The target is the protein ApaG from Gammaproteobacteria.

Target sequence: MSDRLPPLQIQVDSEYVEAQSEPQTDHYLFKYTVLMENRSEQFLTLTHRHWKITDGHGKTSEVSGEGVVGQTPKLAPGEIFQYSSSVALSTPIGSMQGFYTLLSDDGQVLQSPIARFRLLNPRSLH

Starting nanobody, numbered sequentially rather than by an antibody scheme: QVQLQESGGGLVQPGGSLRLSCAASGFTFSKYVMSWVRQAPGEGREWVSDIYWIKNYTFYADSVKGRFTIARDNVKNTLYLLMDSLKSDDTAVYYCARASGKGGSQEGEYSHWGQGTQVTVSS

In silico complex, binder last:
């Protein structure tokens, strides 16, 4: 019996950062803001992040690492944590998806999926 | 007032092909990201493909890459999905959807949905 709901409820908002992008050299910067809520009955520590990043040409790259923005937050049941970070692409559009690795108080290693979201410039007219 | 109406589904043998269409009205079709999303019996919805208003940018789920092609006709306000090399696992209701125009979780990703068209792949 697999879990029906992930331990974290995750929402991501993204925006194109025009001031820090250089379209003439195919450098497009996006800021993303992740909001997560611990929906479990346990304390959960976010230990690792895992991302699959896909650009507009279909090229993928993967990023994994400890924590997020220099932190390994520990969330009480019902607690919300939010952070922002950035990603650069060679195209004005792309997507990200992935998962977080979590450690519960009783020593279980859990994963919460991050559903695919779009990176796009709403004014990307060429 | 936004309306999306899918058509072109049906029964097909494995290895066969279908072309789905989605007629769009009530909005400026050419300015939106359009998507195909499918739902197999007893399953959640699974994203299939996106096409941006710049039509050389298309995205596909790994399960359909190389077999499916998304296209749009901005004169006819119609979205297409050309499905080749169909497998039994492709059996689903296929929905046309308009993306919300910003990034986010899958739950907040689409502003409008069509009613769906059934695709059944069986021998």
């Amino acid at each position: 019996m697999s879990d029906r709901l992930p331990p974290l409820q995750i929402q991501v908002d993204s925006e194109y950062v025009e001031a820090q992008s250089e379209p003439q050299t195919d450098h497009y910067l996006f800021k993303y803001t992740v909001l997560m809520e611990n929906r479990s009955e346990q304390f959960l520590t976010l230990t690792h992040r895992h991302w699959k990043i896909t650009d507009g040409h279909g090229k993928t790259s993967e990023v994994s690492g400890e924590g997020v923005v220099g932190q390994t937050p520990k969330l009480a049941p019902g607690e919300i944590f939010q952070y922002s970070s950035s990603v650069a692409l060679s195209t004005p559009i792309g997507s990200m998806q992935g998962f977080y690795t979590l450690l519960s108080d009783d020593g279980q290693v859990l994963q919460s999926p991050i559903a695919r979201f779009r990176l796009l410039n709403p004014r990307s007219l060429h | 007032q936004v309306q999306l109406q899918e058509s072109g589904g049906g029964l097909v043998q494995p290895g066969g092909s279908l072309r789905l269409s989605c007629a769009a009205s009530g909005f400026t079709f050419s300015k939106y990201v359009m998507s195909w999303v499918r739902q197999a019996p007893g399953e959640g919805r699974e994203w299939v493909s996106d096409i941006y208003w710049i039509k050389n940018y298309t995205f596909y789920a790994d399960s359909v890459k190389g077999r499916f092609t998304i296209a749009r006709d901005n004169v006819k306000n119609t979205l297409y999905l050309l499905m080749d090399s169909l497998k039994s696992d492709d059996t689903a209701v296929y929905y046309c959807a308009r993306a919300s125009g910003k990034g986010g979780s899958q739950e907040g990703e689409y502003s409008h949905w069509g009613q769906g068209t059934q695709v059944t792949v069986s021998s």

Every structure and binding outcome here is a computed prediction, with no experiment behind it.

## Val33 to Leu

In CDR1, the binder's Val33 only grazes the target's Arg118. If we pass over an edit to Leu, do we miss a better binder?

Yes, predicted binding improves, and this candidate becomes the parent sequence. Leu33 rests against Arg118, so its extra carbon probably bridges a gap that Val leaves open.

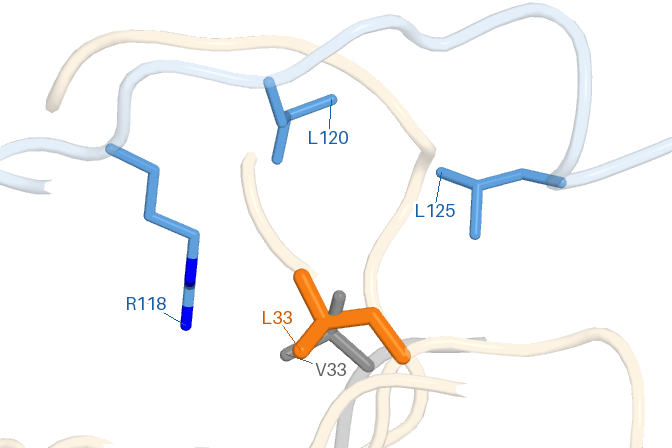
Val33 to Leu, with the old side chain gray, the new one orange, and target Arg118, Leu120 and Leu125 blue. The close-ups each come from a single predicted structure, whose polar contacts are dashed; the text goes by what most predictions agree on, which may be fewer bonds.

## Glu109 to Gly

The binder's Glu109, in CDR3, forms salt bridges with target Arg116 and Arg118 and lies against the latter. True or false: with Gly here, predicted binding falls below that of the parent sequence.

True, and by a wide margin, so Glu109 stays. No reliable bound arrangement emerges. Gly has no side chain to offer either arginine, and the missing charge pairing is the likely cost.

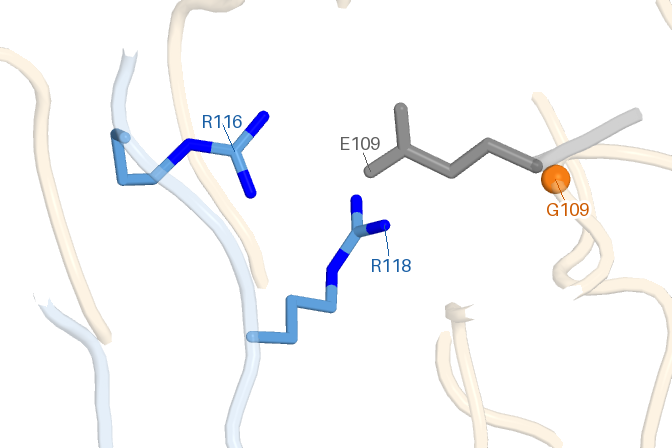
Glu109 to Gly, laid onto the earlier pose beside target Arg116 and Arg118.

## Gly103 to Ala

Gly103 in CDR3 brushes the target's Asp13, Ser14, Arg118 and Leu120. How should a candidate with Ala here rank against the parent sequence?

Below it in predicted binding. Ala103 meets target Pro122, but binder Ser105 loses its hydrogen bonds to target Val12, and binder Gln106 shifts its packing from target Asp13 to Phe117. One methyl group seems enough to rearrange the loop.

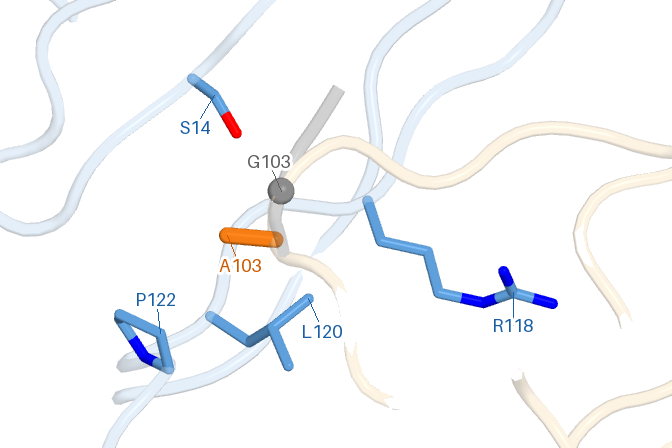
Gly103 to Ala, with target Ser14, Arg118, Leu120 and Pro122.

## Leu33 to Glu

The binder's Leu33 leans on target Arg118. Suppose we leave an edit to Glu off the panel. Are we giving up a better binder?

No, we can drop it, because computed binding declines sharply. Yet Glu33 keeps the packing and adds a salt bridge to Arg118, so the contacts alone don't explain the result. Perhaps stripping water from another carboxylate costs too much when binder Asp50 and Glu109 already pair with that arginine.

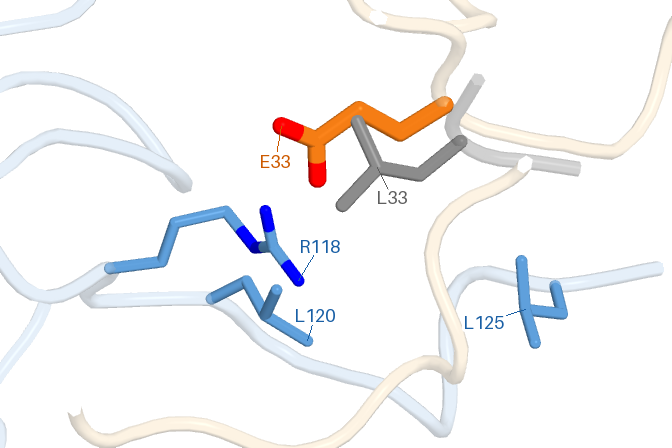
Leu33 to Glu, with target Arg118, Leu120 and Leu125.

## Ser105 to Glu

Ser105 in CDR3 hydrogen-bonds to the backbone of target Val12 through both its backbone and its side chain. True or false: an edit to Glu weakens predicted binding.

True, and Ser105 stays. Glu105 makes a backbone hydrogen bond and a salt bridge with target Arg118 instead. Meanwhile, binder Glu109 loses its bridge to target Arg116 and its packing against Arg118, and binder Gln106 moves from target Asp13 to Phe117. The new acid appears to compete with one already well placed.

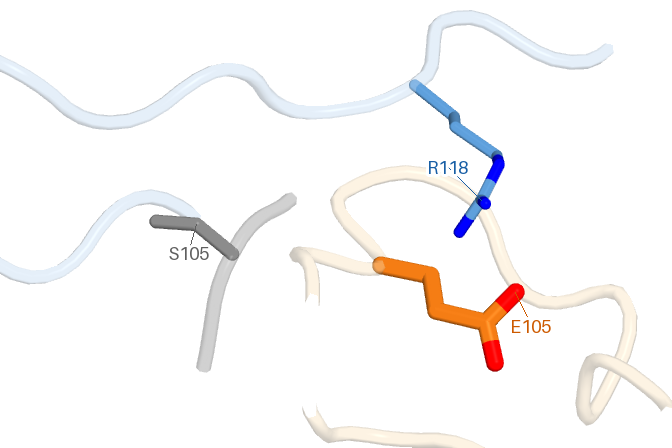
Ser105 to Glu near target Arg118, with the old binder laid onto the new pose.

## Tyr52 to Lys

In CDR2, the binder's Tyr52 sits against target Ile93. Where does a candidate with Lys here stand relative to the parent sequence?

Far below it in predicted binding. The complex has no dependable pose from which to read new contacts. A flexible, charged side chain is presumably a poor substitute for an aromatic ring on this hydrophobic surface.

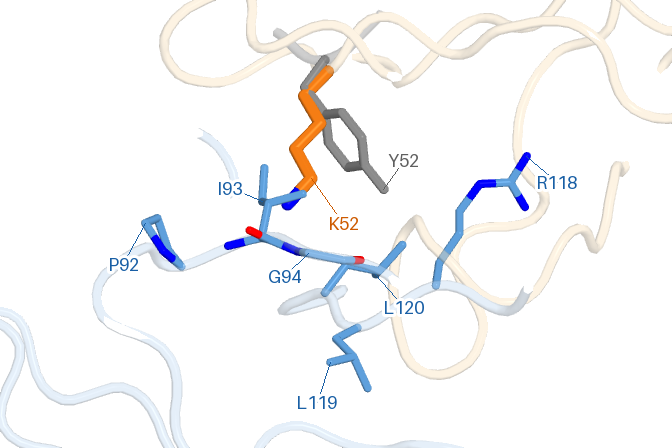
Tyr52 to Lys, laid onto the earlier pose near target Pro92, Ile93, Arg118 and Leu120.

## Gln106 to Asn

Gln106 in CDR3 lies against target Asp13 and hydrogen-bonds to it. Would skipping an edit to Asn cost us a better binder?

No, it is predicted to bind about the same, and the parent sequence keeps Gln. The shorter Asn106 only skims target Val12 and Asp13, which suggests that the original contacts contribute little.

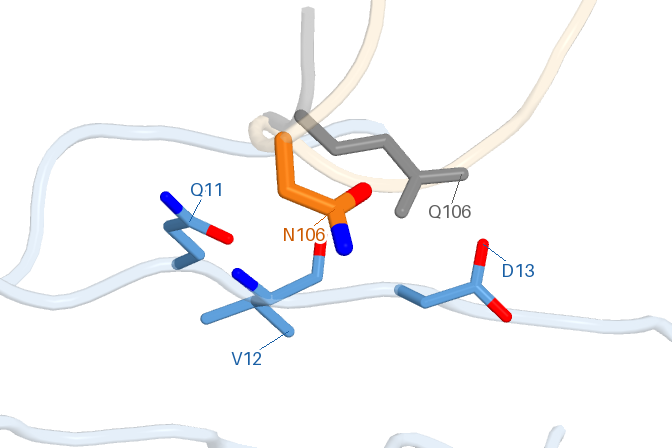
Gln106 to Asn, with target Gln11, Val12 and Asp13.

## Gly104 to Asp

The binder's Gly104, in CDR3, uses its backbone to hydrogen-bond with target Ser14 and the backbone of target Arg118. True or false: with Asp here, the candidate is expected to bind less well than the parent sequence.

True, much less well. Both bonds disappear, and Asp104 sits close to target Asp13, against which binder Gln106 no longer packs. Charge repulsion probably adds to the cost of fitting a side chain where the backbones meet.

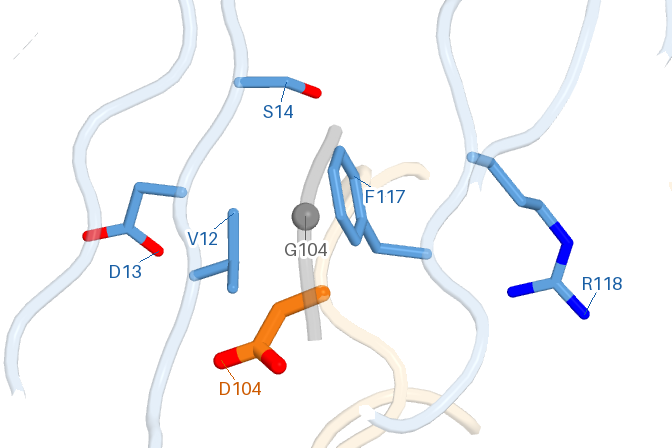
Gly104 to Asp, with target Asp13, Ser14 and Arg118.

## Gly103 to Ser

The binder's Gly103 has only glancing contact with target Asp13, Ser14, Arg118 and Leu120. How should Ser here rank against the parent sequence?

About level in predicted binding, so Gly remains. Ser103 hydrogen-bonds to target Ser14 and the Arg118 backbone and packs against that arginine, while binder Gln106 loses its packing with target Asp13. The hydroxyl may repay the cost of adding a side chain, as Ala's methyl cannot.

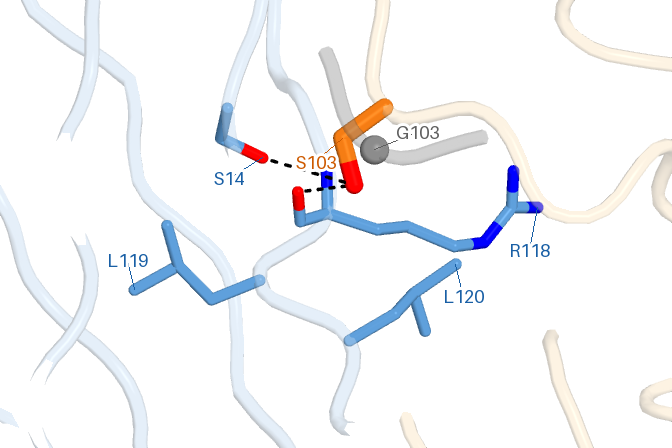
Gly103 to Ser, with target Ser14, Arg118, Leu119 and Leu120.

## Ser35 to Asn

Ser35 in CDR1 makes a hydrogen bond to target Arg118. If we set aside an edit to Asn, does a better binder slip past us?

No, predicted binding drops steeply, and no trustworthy pose is found. Asn can also form hydrogen bonds, so the trouble may be its greater bulk or different geometry.

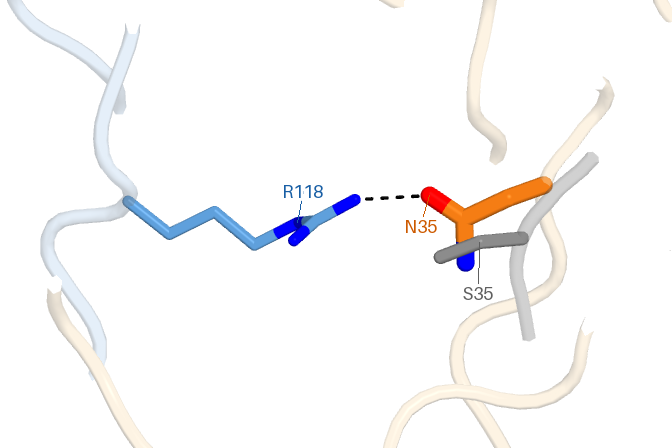
Ser35 to Asn, beside target Arg118.

## Gly104 to Glu

Recall that the backbone of binder Gly104 bonds to target Ser14 and Arg118. True or false: Glu here lowers computed binding relative to the parent sequence.

True, so Gly104 stays. Glu104 merely grazes target Val12 and Asp13. Binder Ser105 also loses a hydrogen bond to that valine, and binder Gln106 its packing against that aspartate. Both acids disrupt the backbone bonds, suggesting that Gly's close approach matters, though the longer Glu may hold its charge farther from Asp13.

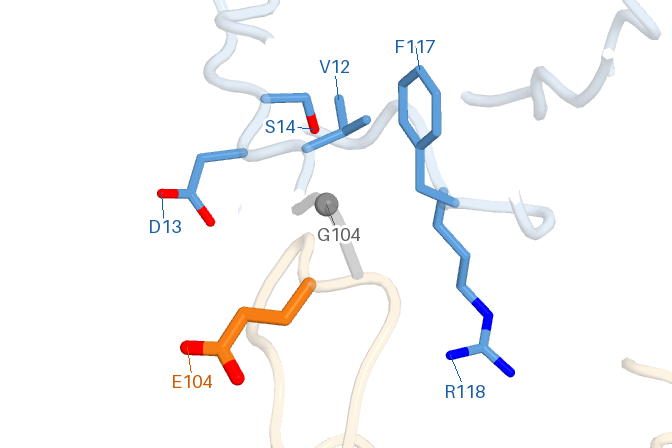
Gly104 to Glu, with target Val12, Asp13, Ser14 and Arg118.

## Ser35 to Tyr

Now the binder's Ser35, hydrogen-bonded to target Arg118, becomes Tyr. Does this candidate belong above, below or level with the parent sequence?

Far below in predicted binding, with no convincing bound structure. Since Asn and Tyr are both larger than Ser, limited room is the simplest inference.

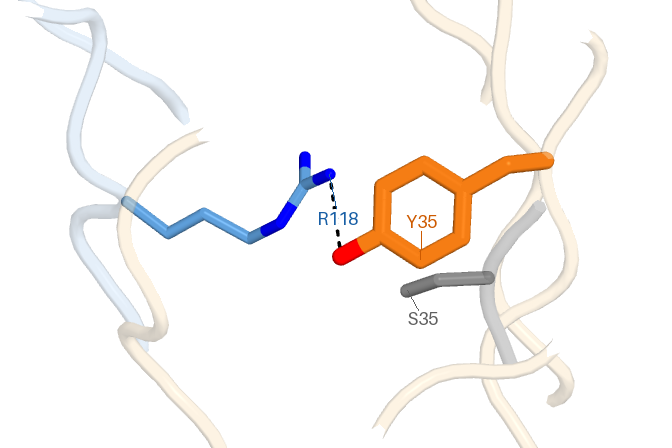
Ser35 to Tyr, beside target Arg118.

## Trp53 to Arg

Trp53 in CDR2 rests on Ser124 and Leu125, near the target's C-terminus. Would discarding an edit to Arg mean losing a better binder?

No, binding is predicted to be much weaker, and Trp53 stays. The candidate's placement is too uncertain to give contacts. Arg has length but lacks the broad nonpolar face that probably suits the target's Leu125.

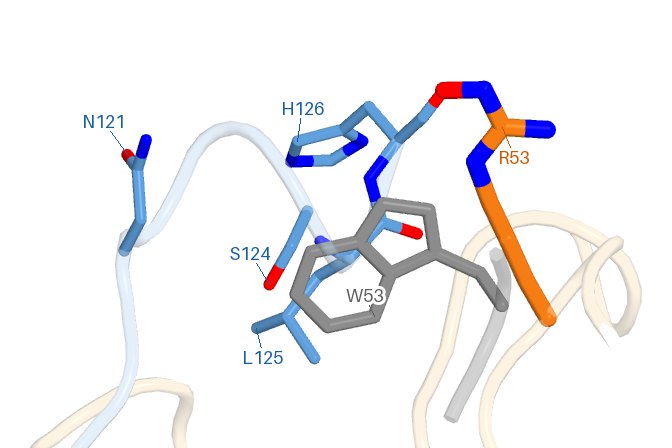
Trp53 to Arg, with target Asn121, Ser124, Leu125 and His126.

## Gly101 to Asn

Gly101 in CDR3 lightly touches target Leu120, Pro122 and Leu125. True or false: with Asn here, modelled binding falls short of the parent sequence.

False, it is predicted to bind better, and Asn101 joins Leu33 in the parent sequence. The new residue only brushes target Leu120 and Pro122, so the contacts don't account for the gain. Replacing a flexible Gly might steady the loop.

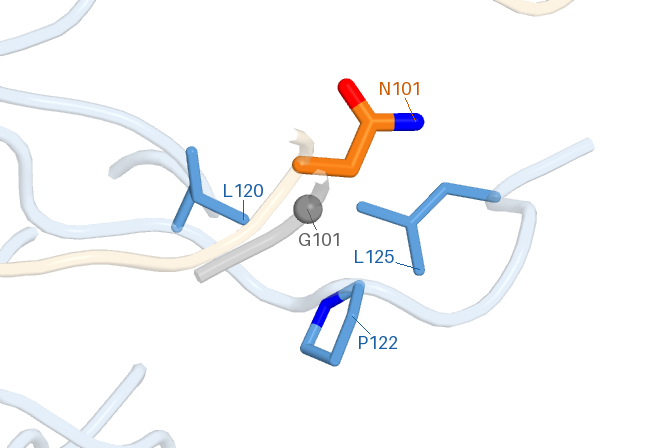
Gly101 to Asn, with target Leu120, Pro122 and Leu125.

## Leu33 to Glu alongside Asn101

In the new parent sequence, Leu33 still lies against target Arg118. How should an edit to Glu rank in this setting?

Far below the parent sequence in predicted binding, this time without a credible pose. Seeing a large loss in both backgrounds strengthens the inference that this position favors nonpolar packing over another negative charge.

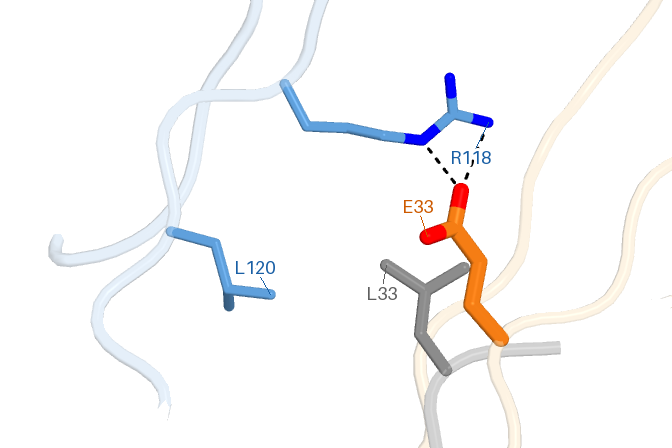
Leu33 to Glu, with target Arg118 and Leu120.

## Ala99 to Gly

The binder's Ala99, in CDR3, just reaches target Arg118. If we drop an edit to Gly, do we miss a better binder?

Yes, predicted binding improves, so we keep it. Gly99 has no consistent contact with the target. Elsewhere, binder Ile54 gains packing against target Ser124, while binder Ser35 loses its hydrogen bond to Arg118. Removing the methyl may let the binder settle differently, and the Ser35 bond appears dispensable.

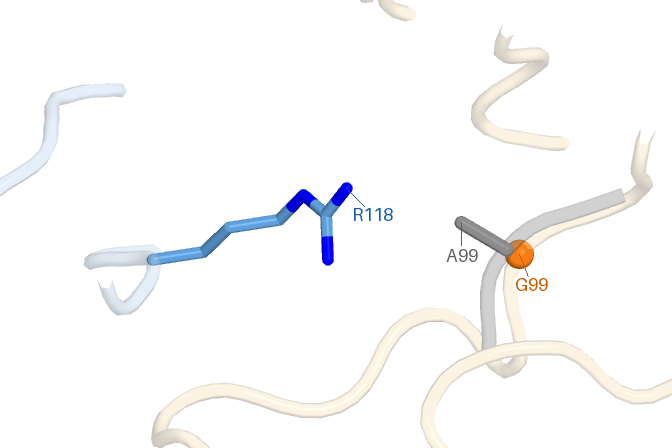
Ala99 to Gly, beside target Arg118.

## What ApaG wants from a binder

The best design carries Val33 to Leu, Gly101 to Asn and Ala99 to Gly, and is predicted to bind far better than the starting nanobody.

Final sequence: QVQLQESGGGLVQPGGSLRLSCAASGFTFSKYLMSWVRQAPGEGREWVSDIYWIKNYTFYADSVKGRFTIARDNVKNTLYLLMDSLKSDDTAVYYCARGSNKGGSQEGEYSHWGQGTQVTVSS

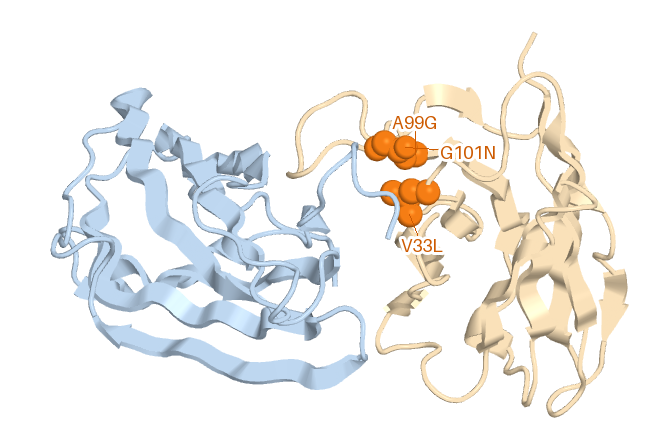
The whole final complex, with the target pale blue, the binder pale orange, and side chains that differ from the start as orange spheres.

The predictions favor a binder organized around the target's Arg116 and Arg118. Binder Asp50 and Glu109 supply acids that pair with both, while Trp47 packs against Arg116, and Leu33 and Tyr110 meet Arg118 through packing and a hydrogen bond, respectively. Nearby, small residues are favored at binder positions 35 and 99.

The target surface around Ile93 takes aromatic and hydrophobic side chains, provided by binder Tyr52, Ile54, Tyr57 and Phe59, with Trp53 reaching the target's tail. Of these, only Tyr52 and Trp53 are tested by edits. In CDR3, the predictions favor Asn at 101 and retaining Gly104 and Ser105, whose backbones bond to the target.

They argue against removing the acid at binder position 109, enlarging Ser35, putting Ala at 103, trading the rings at 52 or 53 for positive charges, and adding acids at 33, 104 or 105, even where a new salt bridge forms.